Designing an antibody against a Bradyrhizobium acyltransferase

The antibody Fv covers a patch of loops, short helices and strands on a Bradyrhizobium acyltransferase, where charged side chains and exposed backbone lie beside hydrophobic spots. All structures and binding effects here are computed rather than measured, and may be mistaken.

Target: MVQANLGFLARAFLGRPTCTLAPGARLGWRARILNAGESSAHIRIGENSFVGGELFVFAHGGDIEIGSNCYIDVGARIWSGVSIKIGNDVTVGPNVNIFDNHTHPLRAAERHTQIRSIFTIGHPRQVELADRPVTIGDGVQIGAGAIILRGVEIGKNVTVTPGSIVSKSIMPSTDQIIRMM

Starting design: VH: DVQLQESGPSLVKPSQTLSLTCSVTGDSIKYHRWSWIRKFPGNRLEYMGFVSPLGNTFYNPSLKSRISITRDTSKNQYYLDLNSVTTEDTATYYCANRYYGYWGQGTLVTVSA VL: DIVLTQSPATLSVTPGNSVSLSCRASQSVYVVLHWYQQKSHESPRLLIKYANMLQSGIPSRFSGSGSGTDFTLSINSVETEDFGMYFCQQSGNDNRTFGGGTKLEIK

Modelled complex:
Amino acid sequence: MVQANLGFLARAFLGRPTCTLAPGARLGWRARILNAGESSAHIRIGENSFVGGELFVFAHGGDIEIGSNCYIDVGARIWSGVSIKIGNDVTVGPNVNIFDNHTHPLRAAERHTQIRSIFTIGHPRQVELADRPVTIGDGVQIGAGAIILRGVEIGKNVTVTPGSIVSKSIMPSTDQIIRMM
Amino acid sequence: DVQLQESGPSLVKPSQTLSLTCSVTGDSIKYHRWSWIRKFPGNRLEYMGFVSPLGNTFYNPSLKSRISITRDTSKNQYYLDLNSVTTEDTATYYCANRYYGYWGQGTLVTVSA
Amino acid sequence: DIVLTQSPATLSVTPGNSVSLSCRASQSVYVVLHWYQQKSHESPRLLIKYANMLQSGIPSRFSGSGSGTDFTLSINSVETEDFGMYFCQQSGNDNRTFGGGTKLEIK
Repeated sequence: MVQANLGFLARAFLGRPTCTLAPGARLGWRARILNAGESSAHIRIGENSFVGGELFVFAHGGDIEIGSNCYIDVGARIWSGVSIKIGNDVTVGPNVNIFDNHTHPLRAAERHTQIRSIFTIGHPRQVELADRPVTIGDGVQIGAGAIILRGVEIGKNVTVTPGSIVSKSIMPSTDQIIRMM
Repeated sequence: DVQLQESGPSLVKPSQTLSLTCSVTGDSIKYHRWSWIRKFPGNRLEYMGFVSPLGNTFYNPSLKSRISITRDTSKNQYYLDLNSVTTEDTATYYCANRYYGYWGQGTLVTVSA
Repeated sequence: DIVLTQSPATLSVTPGNSVSLSCRASQSVYVVLHWYQQKSHESPRLLIKYANMLQSGIPSRFSGSGSGTDFTLSINSVETEDFGMYFCQQSGNDNRTFGGGTKLEIK
């Protein structure tokens, strides 16, 4: 059983597993697992996959499933309020953001404050995050610094160029949004 | 405005499967976590399990060989199946989303010959 | 399994007096302990999350405290609407469990 460090939610989850690791799955020493869902079932990491980044599941909802033989690099953030499913053989470059909610990378601190407020101020305001599932197909490669927005489905074997902002789904017949020439 | 309603038989014979349906209105079940909880005579509560947005389940270890929680997102329903029941399974069964405080009214299921 | 022991099993009180209900865990659940109220013929109602976070719509006479293994639900100046069952519930591990309950009844 492997425990990961808990960020600003550490007091709520100290001393217990925060995710499910399949055989051969590994967490990097800088990885952060932030599970406000109160069950390791909400974050599942498949066989032989490596996670060097941050996985976050909100208290109101969220599921993260990462398939087999994946590589999630340092600085990547995968934050789920409803569901994020990543297939097999996926590479996620450094500092990639994959959000199924309205979280924006530049407003992460504001988002953490809102999350802390939910834990400290009883029944939250009826804030529906307008979360929409994200699905990343098998064999997808996501270049460094790319941003995958809520509701996006990326078809198998797509290459997302570094720094891309993906706001619409990419099907296998539409292989990429940005190419280097 | 989210409402949950349990439905199913009120009487089940020993050794049979207890099957219950939770119908949800006012929101899509695919976006939330959905639980089954039961209350025995004598006021003891037992958490039975949940199903998550990706279809992952957790089951109470005391029930894991007998329990199944499934869902049908097209009908906006989720289900409890409890196999091989005995009189000790007599209880009021609740479906729930505990984070938002949505609970069904509960349904009493009696297991007797 | 983490066993939650609630005491007393029954607590008789005259309205206007204050009470404390105890929940003790067999091993640390950190702060991941929640309190529910269930009145006759009603579904459970969440009062407090994470030991001390009072939920919206719950009267301020309710409060919670504790961490680790020892937790307390306090009701200052009990009102007639407060009578019923009170349960603690932990999620400190994957196997969520409830306490046996405390019945709060009129003296």

Binder residues carry H: or L: for the heavy or light chain, each numbered sequentially, while target residues have no prefix. Every candidate is compared with the current lead, initially the starting design.

1. What happens with H:Arg33 to Leu, H:Leu54 to Ile and L:Tyr50 to Leu? Prediction: The candidate ranks far lower and is dropped. In the lead, H:Arg33 hydrogen-bonds to His42 and the backbone of Phe58, Ala59, Gly61 and Gly62, while L:Tyr50 bonds to Glu38. Leucine side chains cannot make these bonds, a plausible cost, though the candidate has no reliably modelled complex.

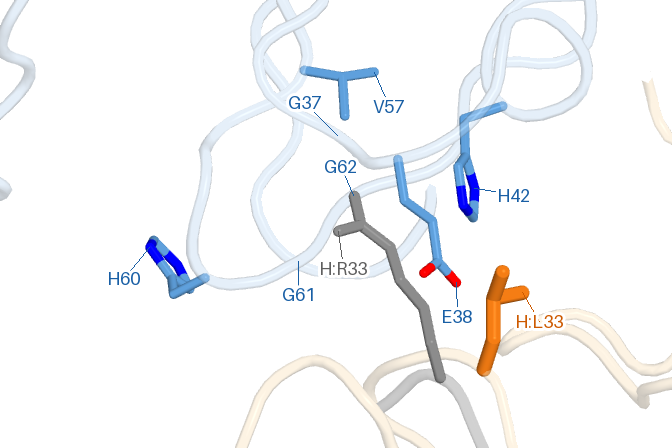
H:Arg33 to Leu is shown near His42, Gly61 and Gly62, with the old side chain gray, the new one orange and target residues blue. Dashes in these pictures mark polar contacts in a single prediction; the description keeps to bonds found in a majority of the models.

2. How about H:Lys30 to Arg, L:Ser56 to Arg and L:Asp94 to Asn? Prediction: These are expected to hurt greatly. Only L:Asp94 has steady contacts beforehand, hydrogen-bonding to the side chain and backbone of Ser40. Neutral asparagine may accept those bonds less well, but the new geometry is uncertain and the arginines could also matter.

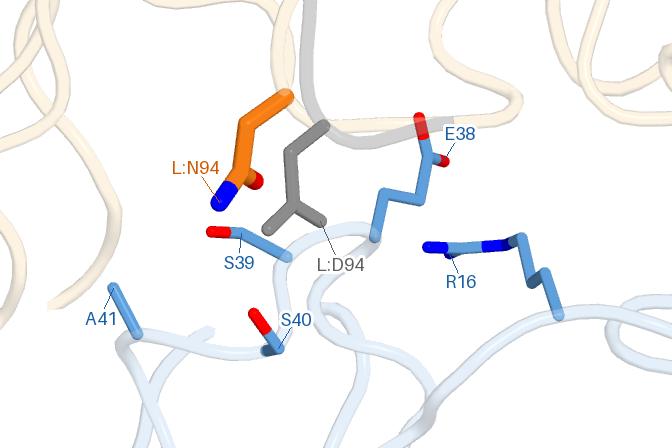
L:Asp94 to Asn is overlaid on the lead's pose near Ser39 and Ser40.

3. Where do H:Phe50 to Leu, H:Tyr100 to Ile and L:Asp94 to Tyr leave the design? Prediction: It comes out far behind, with no dependable placement. The H:Phe50 ring lies against Ser39, Ala41 and His42, whereas H:Tyr100 only grazes His60. Leucine may cover that patch less well, and bulky tyrosine probably disrupts the bonds to Ser40.

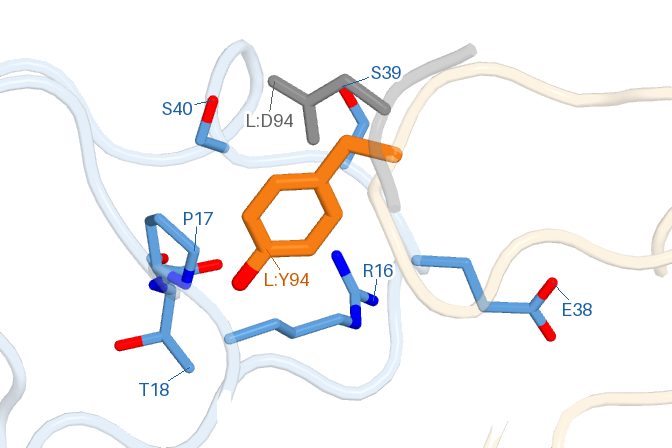
L:Asp94 to Tyr is overlaid on the lead's pose near Arg16 and Ser40.

4. What follows from H:Leu54 to Tyr, L:Val31 to Trp and L:Gln55 to Tyr? Prediction: Binding is predicted to weaken sharply. H:Leu54 nestles among Asp63, Ser83 and Lys85, and L:Val31 brushes Arg11 and Ala12. Large rings might crowd either site, although no trustworthy structure confirms this.

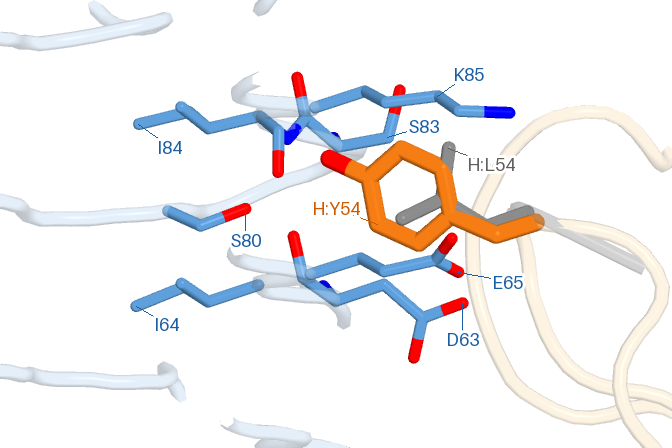
H:Leu54 to Tyr is overlaid on the lead's pose beside Asp63, Ser83 and Lys85.

5. And H:Tyr31 to Phe, L:Tyr50 to Thr and L:Asp94 to Gly? Prediction: The predicted effect is strongly negative, and the new contacts are unresolved. Phenylalanine could preserve the ring contact with Val82 and Pro133. Threonine, however, is probably too short to reach Glu38 and Phe119, and glycine has no side chain to offer Ser40.

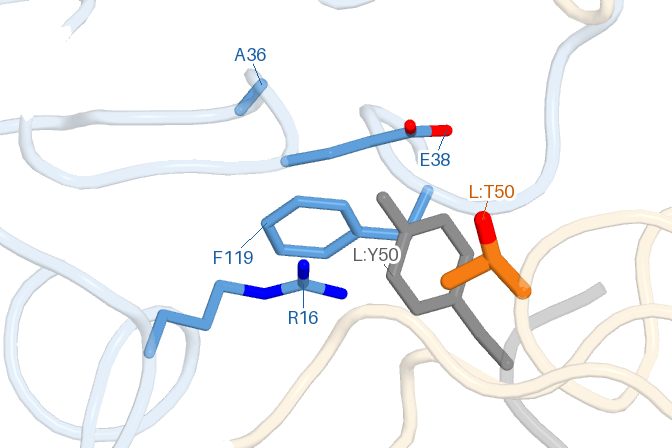
L:Tyr50 to Thr is shown with Glu38 and Phe119.

6. How do L:Met53 to Glu, L:Ser91 to Gly and L:Gly92 to Leu fare? Prediction: Together they rank much lower. Glutamate puts charge where methionine meets Phe119 and Thr120, glycine removes a hydroxyl bonded to Glu38, and leucine adds bulk near Arg16. With the docking uncertain, any of these could be responsible.

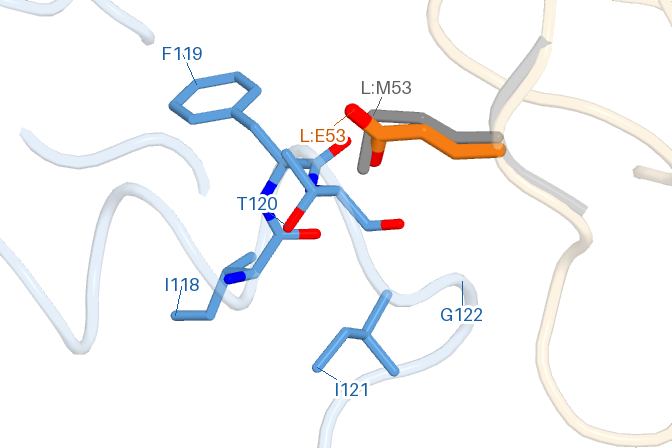
L:Met53 to Glu is overlaid on the lead's pose near Phe119 and Thr120.

7. What about H:Leu54 to Val, L:Leu54 to Ile and L:Arg96 to Leu? Prediction: This set is expected to hurt badly and yields no convincing complex. L:Arg96 hydrogen-bonds to the backbone of Gly37 and Glu38, which a leucine side chain cannot do. Valine may also lose reach toward Ser83 and Lys85, while L:Leu54 has no steady contact to lose.

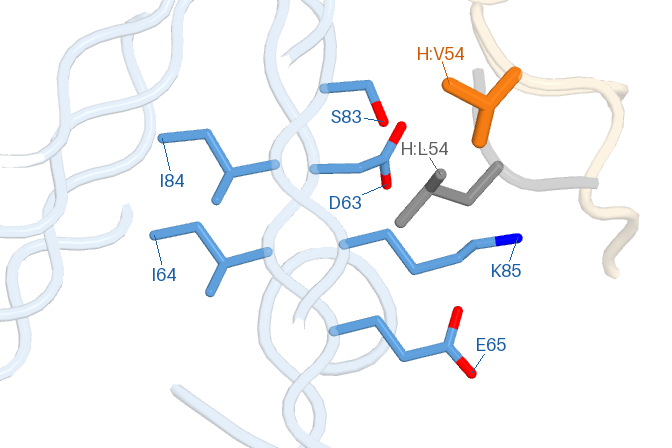
H:Leu54 to Val is shown with Asp63, Ser83 and Lys85.

8. What do H:Leu54 to Lys, H:Asn56 to Ile and L:Gln55 to Tyr bring? Prediction: The candidate falls far behind. Lysine could pair with Asp63 but would also approach positive Lys85, and isoleucine removes a polar neighbour of Arg44. Both are inferences from the lead, since the new arrangement is unclear.

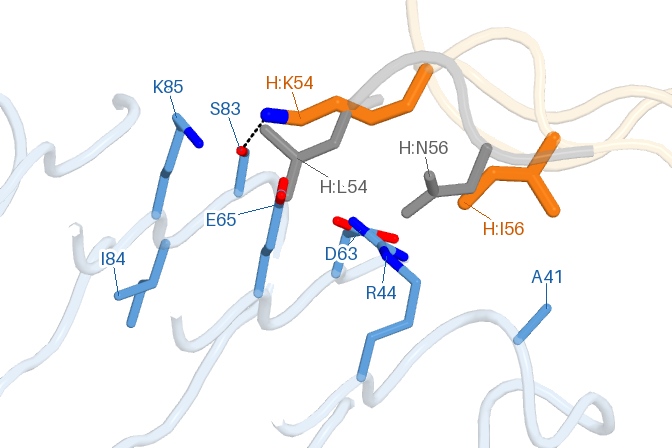
H:Leu54 to Lys and H:Asn56 to Ile are shown with Arg44, Asp63 and Lys85.

9. Which way do H:Arg33 to Val, H:Ser52 to Thr and H:Tyr99 to Met move the design? Prediction: It ranks lower, so the starting design remains the current lead. Threonine keeps the hydrogen bond to Asp63, and methionine still rests on Ala59 and His60. Valine touches His42 but loses arginine's whole hydrogen-bond network. That loss probably outweighs new light-chain contacts with Phe8, Ala12 and Arg16.

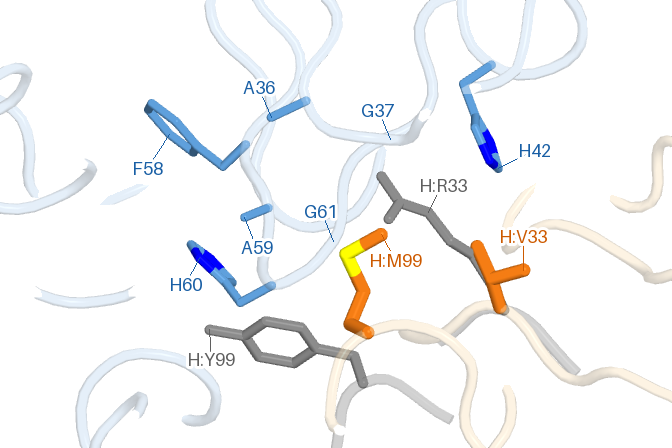
H:Arg33 to Val and H:Tyr99 to Met are shown with His42, Ala59 and His60.

10. What comes of H:Asn56 to Gly, L:Val32 to Ala and L:Met53 to Ile? Prediction: Much weaker binding is expected. The original side chains lean on Arg44, Glu38 and the Phe119–Thr120 pair, respectively. Each replacement is shorter and may leave a gap, though no reliable model shows it.

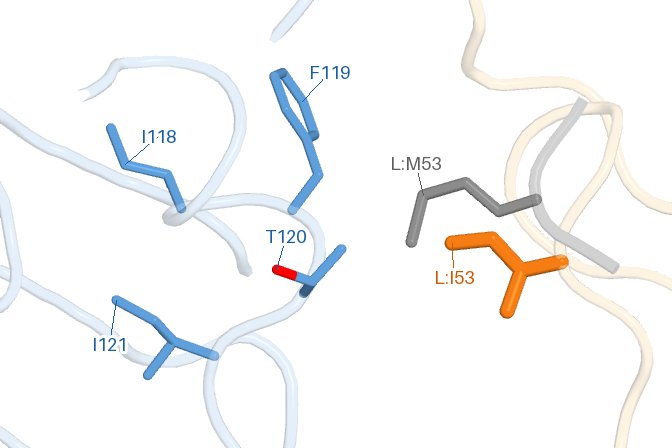
L:Met53 to Ile is shown with Phe119 and Thr120.

11. How about H:Tyr100 to Arg, L:Tyr30 to Arg and L:Asn52 to Ala? Prediction: The candidate comes out ahead and becomes the current lead, with all three mutations kept. Where tyrosine only grazes His60, H:Arg100 forms a salt bridge with Glu128. L:Arg30 retains contact with Leu14 and adds a hydrogen bond to its backbone, despite lying near positive Arg16. L:Val31 settles against Ala12, while L:Ala52, like the asparagine, makes no steady contact. The new polar bonds plausibly explain the gain, but no mutation is tested alone.

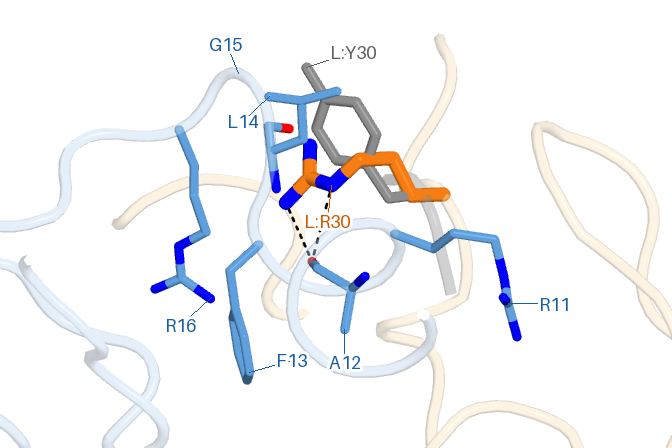
L:Tyr30 to Arg is shown with Leu14, Gly15 and Arg16.

12. What happens with H:Tyr99 to Leu, L:Arg30 to Tyr and L:Tyr50 to Phe? Prediction: The candidate ranks far lower and is discarded. Phenylalanine lacks the hydroxyl that bonds to Glu38, restoring tyrosine probably forfeits the Leu14 backbone bond, and leucine removes a ring lying against Ala59, His60 and Pro124. Without a credible complex, these remain possible causes.

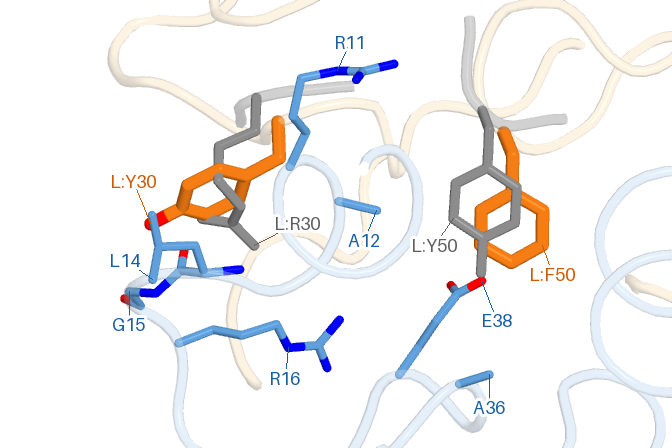
L:Arg30 to Tyr and L:Tyr50 to Phe are overlaid on the lead's pose near Leu14, Arg16 and Glu38.

13. Where do H:Phe50 to Trp, H:Asn56 to Gln and L:Gly92 to Asp take the design? Prediction: The effect is strongly negative, and the binder's placement is doubtful. Tryptophan may be too large for the patch around Ala41 and His42, and longer glutamine may misplace the hydrogen bond that H:Asn56 now makes to Arg44. Any attraction between aspartate and Arg16 apparently does not compensate.

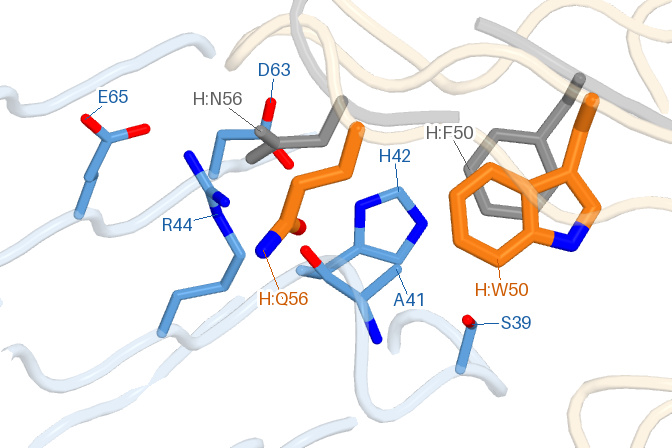
H:Phe50 to Trp and H:Asn56 to Gln are overlaid on the lead's pose near Ala41, His42 and Arg44.

14. And H:Arg98 to Lys, H:Tyr99 to Phe and L:Arg96 to Lys? Prediction: These are predicted to strengthen binding, and all are carried forward. H:Phe99 stays against Ala59 and His60 and trades Pro124 for Thr120, which L:Met53 releases. H:Lys98 loses arginine's salt bridge to Glu38, and L:Lys96 keeps the backbone bond to Glu38 but not to Gly37. The contacts do not readily explain the gain.

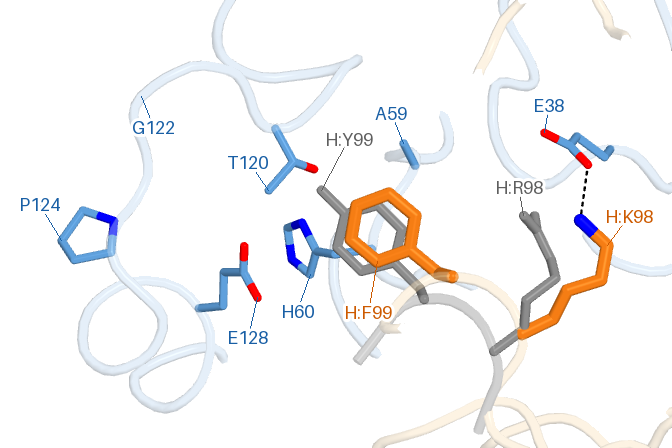
H:Tyr99 to Phe and H:Arg98 to Lys are shown with Glu38, Ala59, His60 and Thr120.

Candidate 14 is the best design overall and ranks above the start, carrying H:Lys98, H:Phe99, H:Arg100, L:Arg30, L:Ala52 and L:Lys96.

Final design: VH: DVQLQESGPSLVKPSQTLSLTCSVTGDSIKYHRWSWIRKFPGNRLEYMGFVSPLGNTFYNPSLKSRISITRDTSKNQYYLDLNSVTTEDTATYYCANKFRGYWGQGTLVTVSA VL: DIVLTQSPATLSVTPGNSVSLSCRASQSVRVVLHWYQQKSHESPRLLIKYAAMLQSGIPSRFSGSGSGTDFTLSINSVETEDFGMYFCQQSGNDNKTFGGGTKLEIK

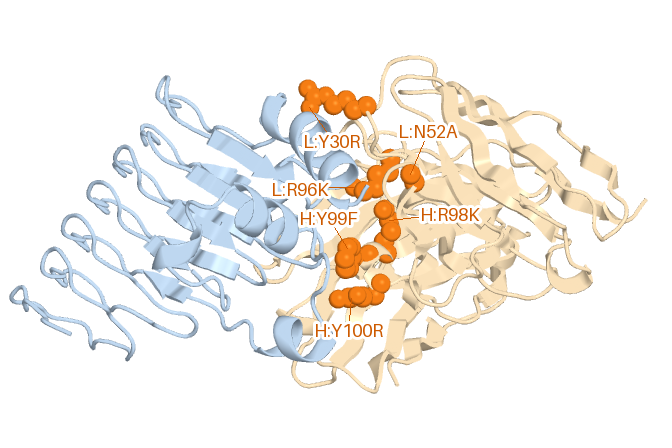
The final complex shows the target in pale blue, the binder in pale orange and side chains that differ from the start as orange spheres.

What, then, does this target want? As far as grouped mutations can tell, the predictions favor hydrogen-bond donors around Glu38, namely L:His34, L:Tyr50, L:Ser91 and a basic residue such as L:Lys96, with L:Asp94 accepting bonds from Ser40. They favor H:Arg33 reaching the backbone from Phe58 to Gly62, and small polar H:Ser52 and H:Asn56 facing Asp63 and Arg44. Close hydrophobic fits come from H:Phe50, H:Leu54 and H:Phe99, while H:Arg100 reaches Glu128 and L:Arg30 the backbone near Gly15. They disfavor combinations that strip the polar groups from H:Arg33, L:Tyr50 or L:Asp94, or that reshape H:Phe50 or H:Leu54.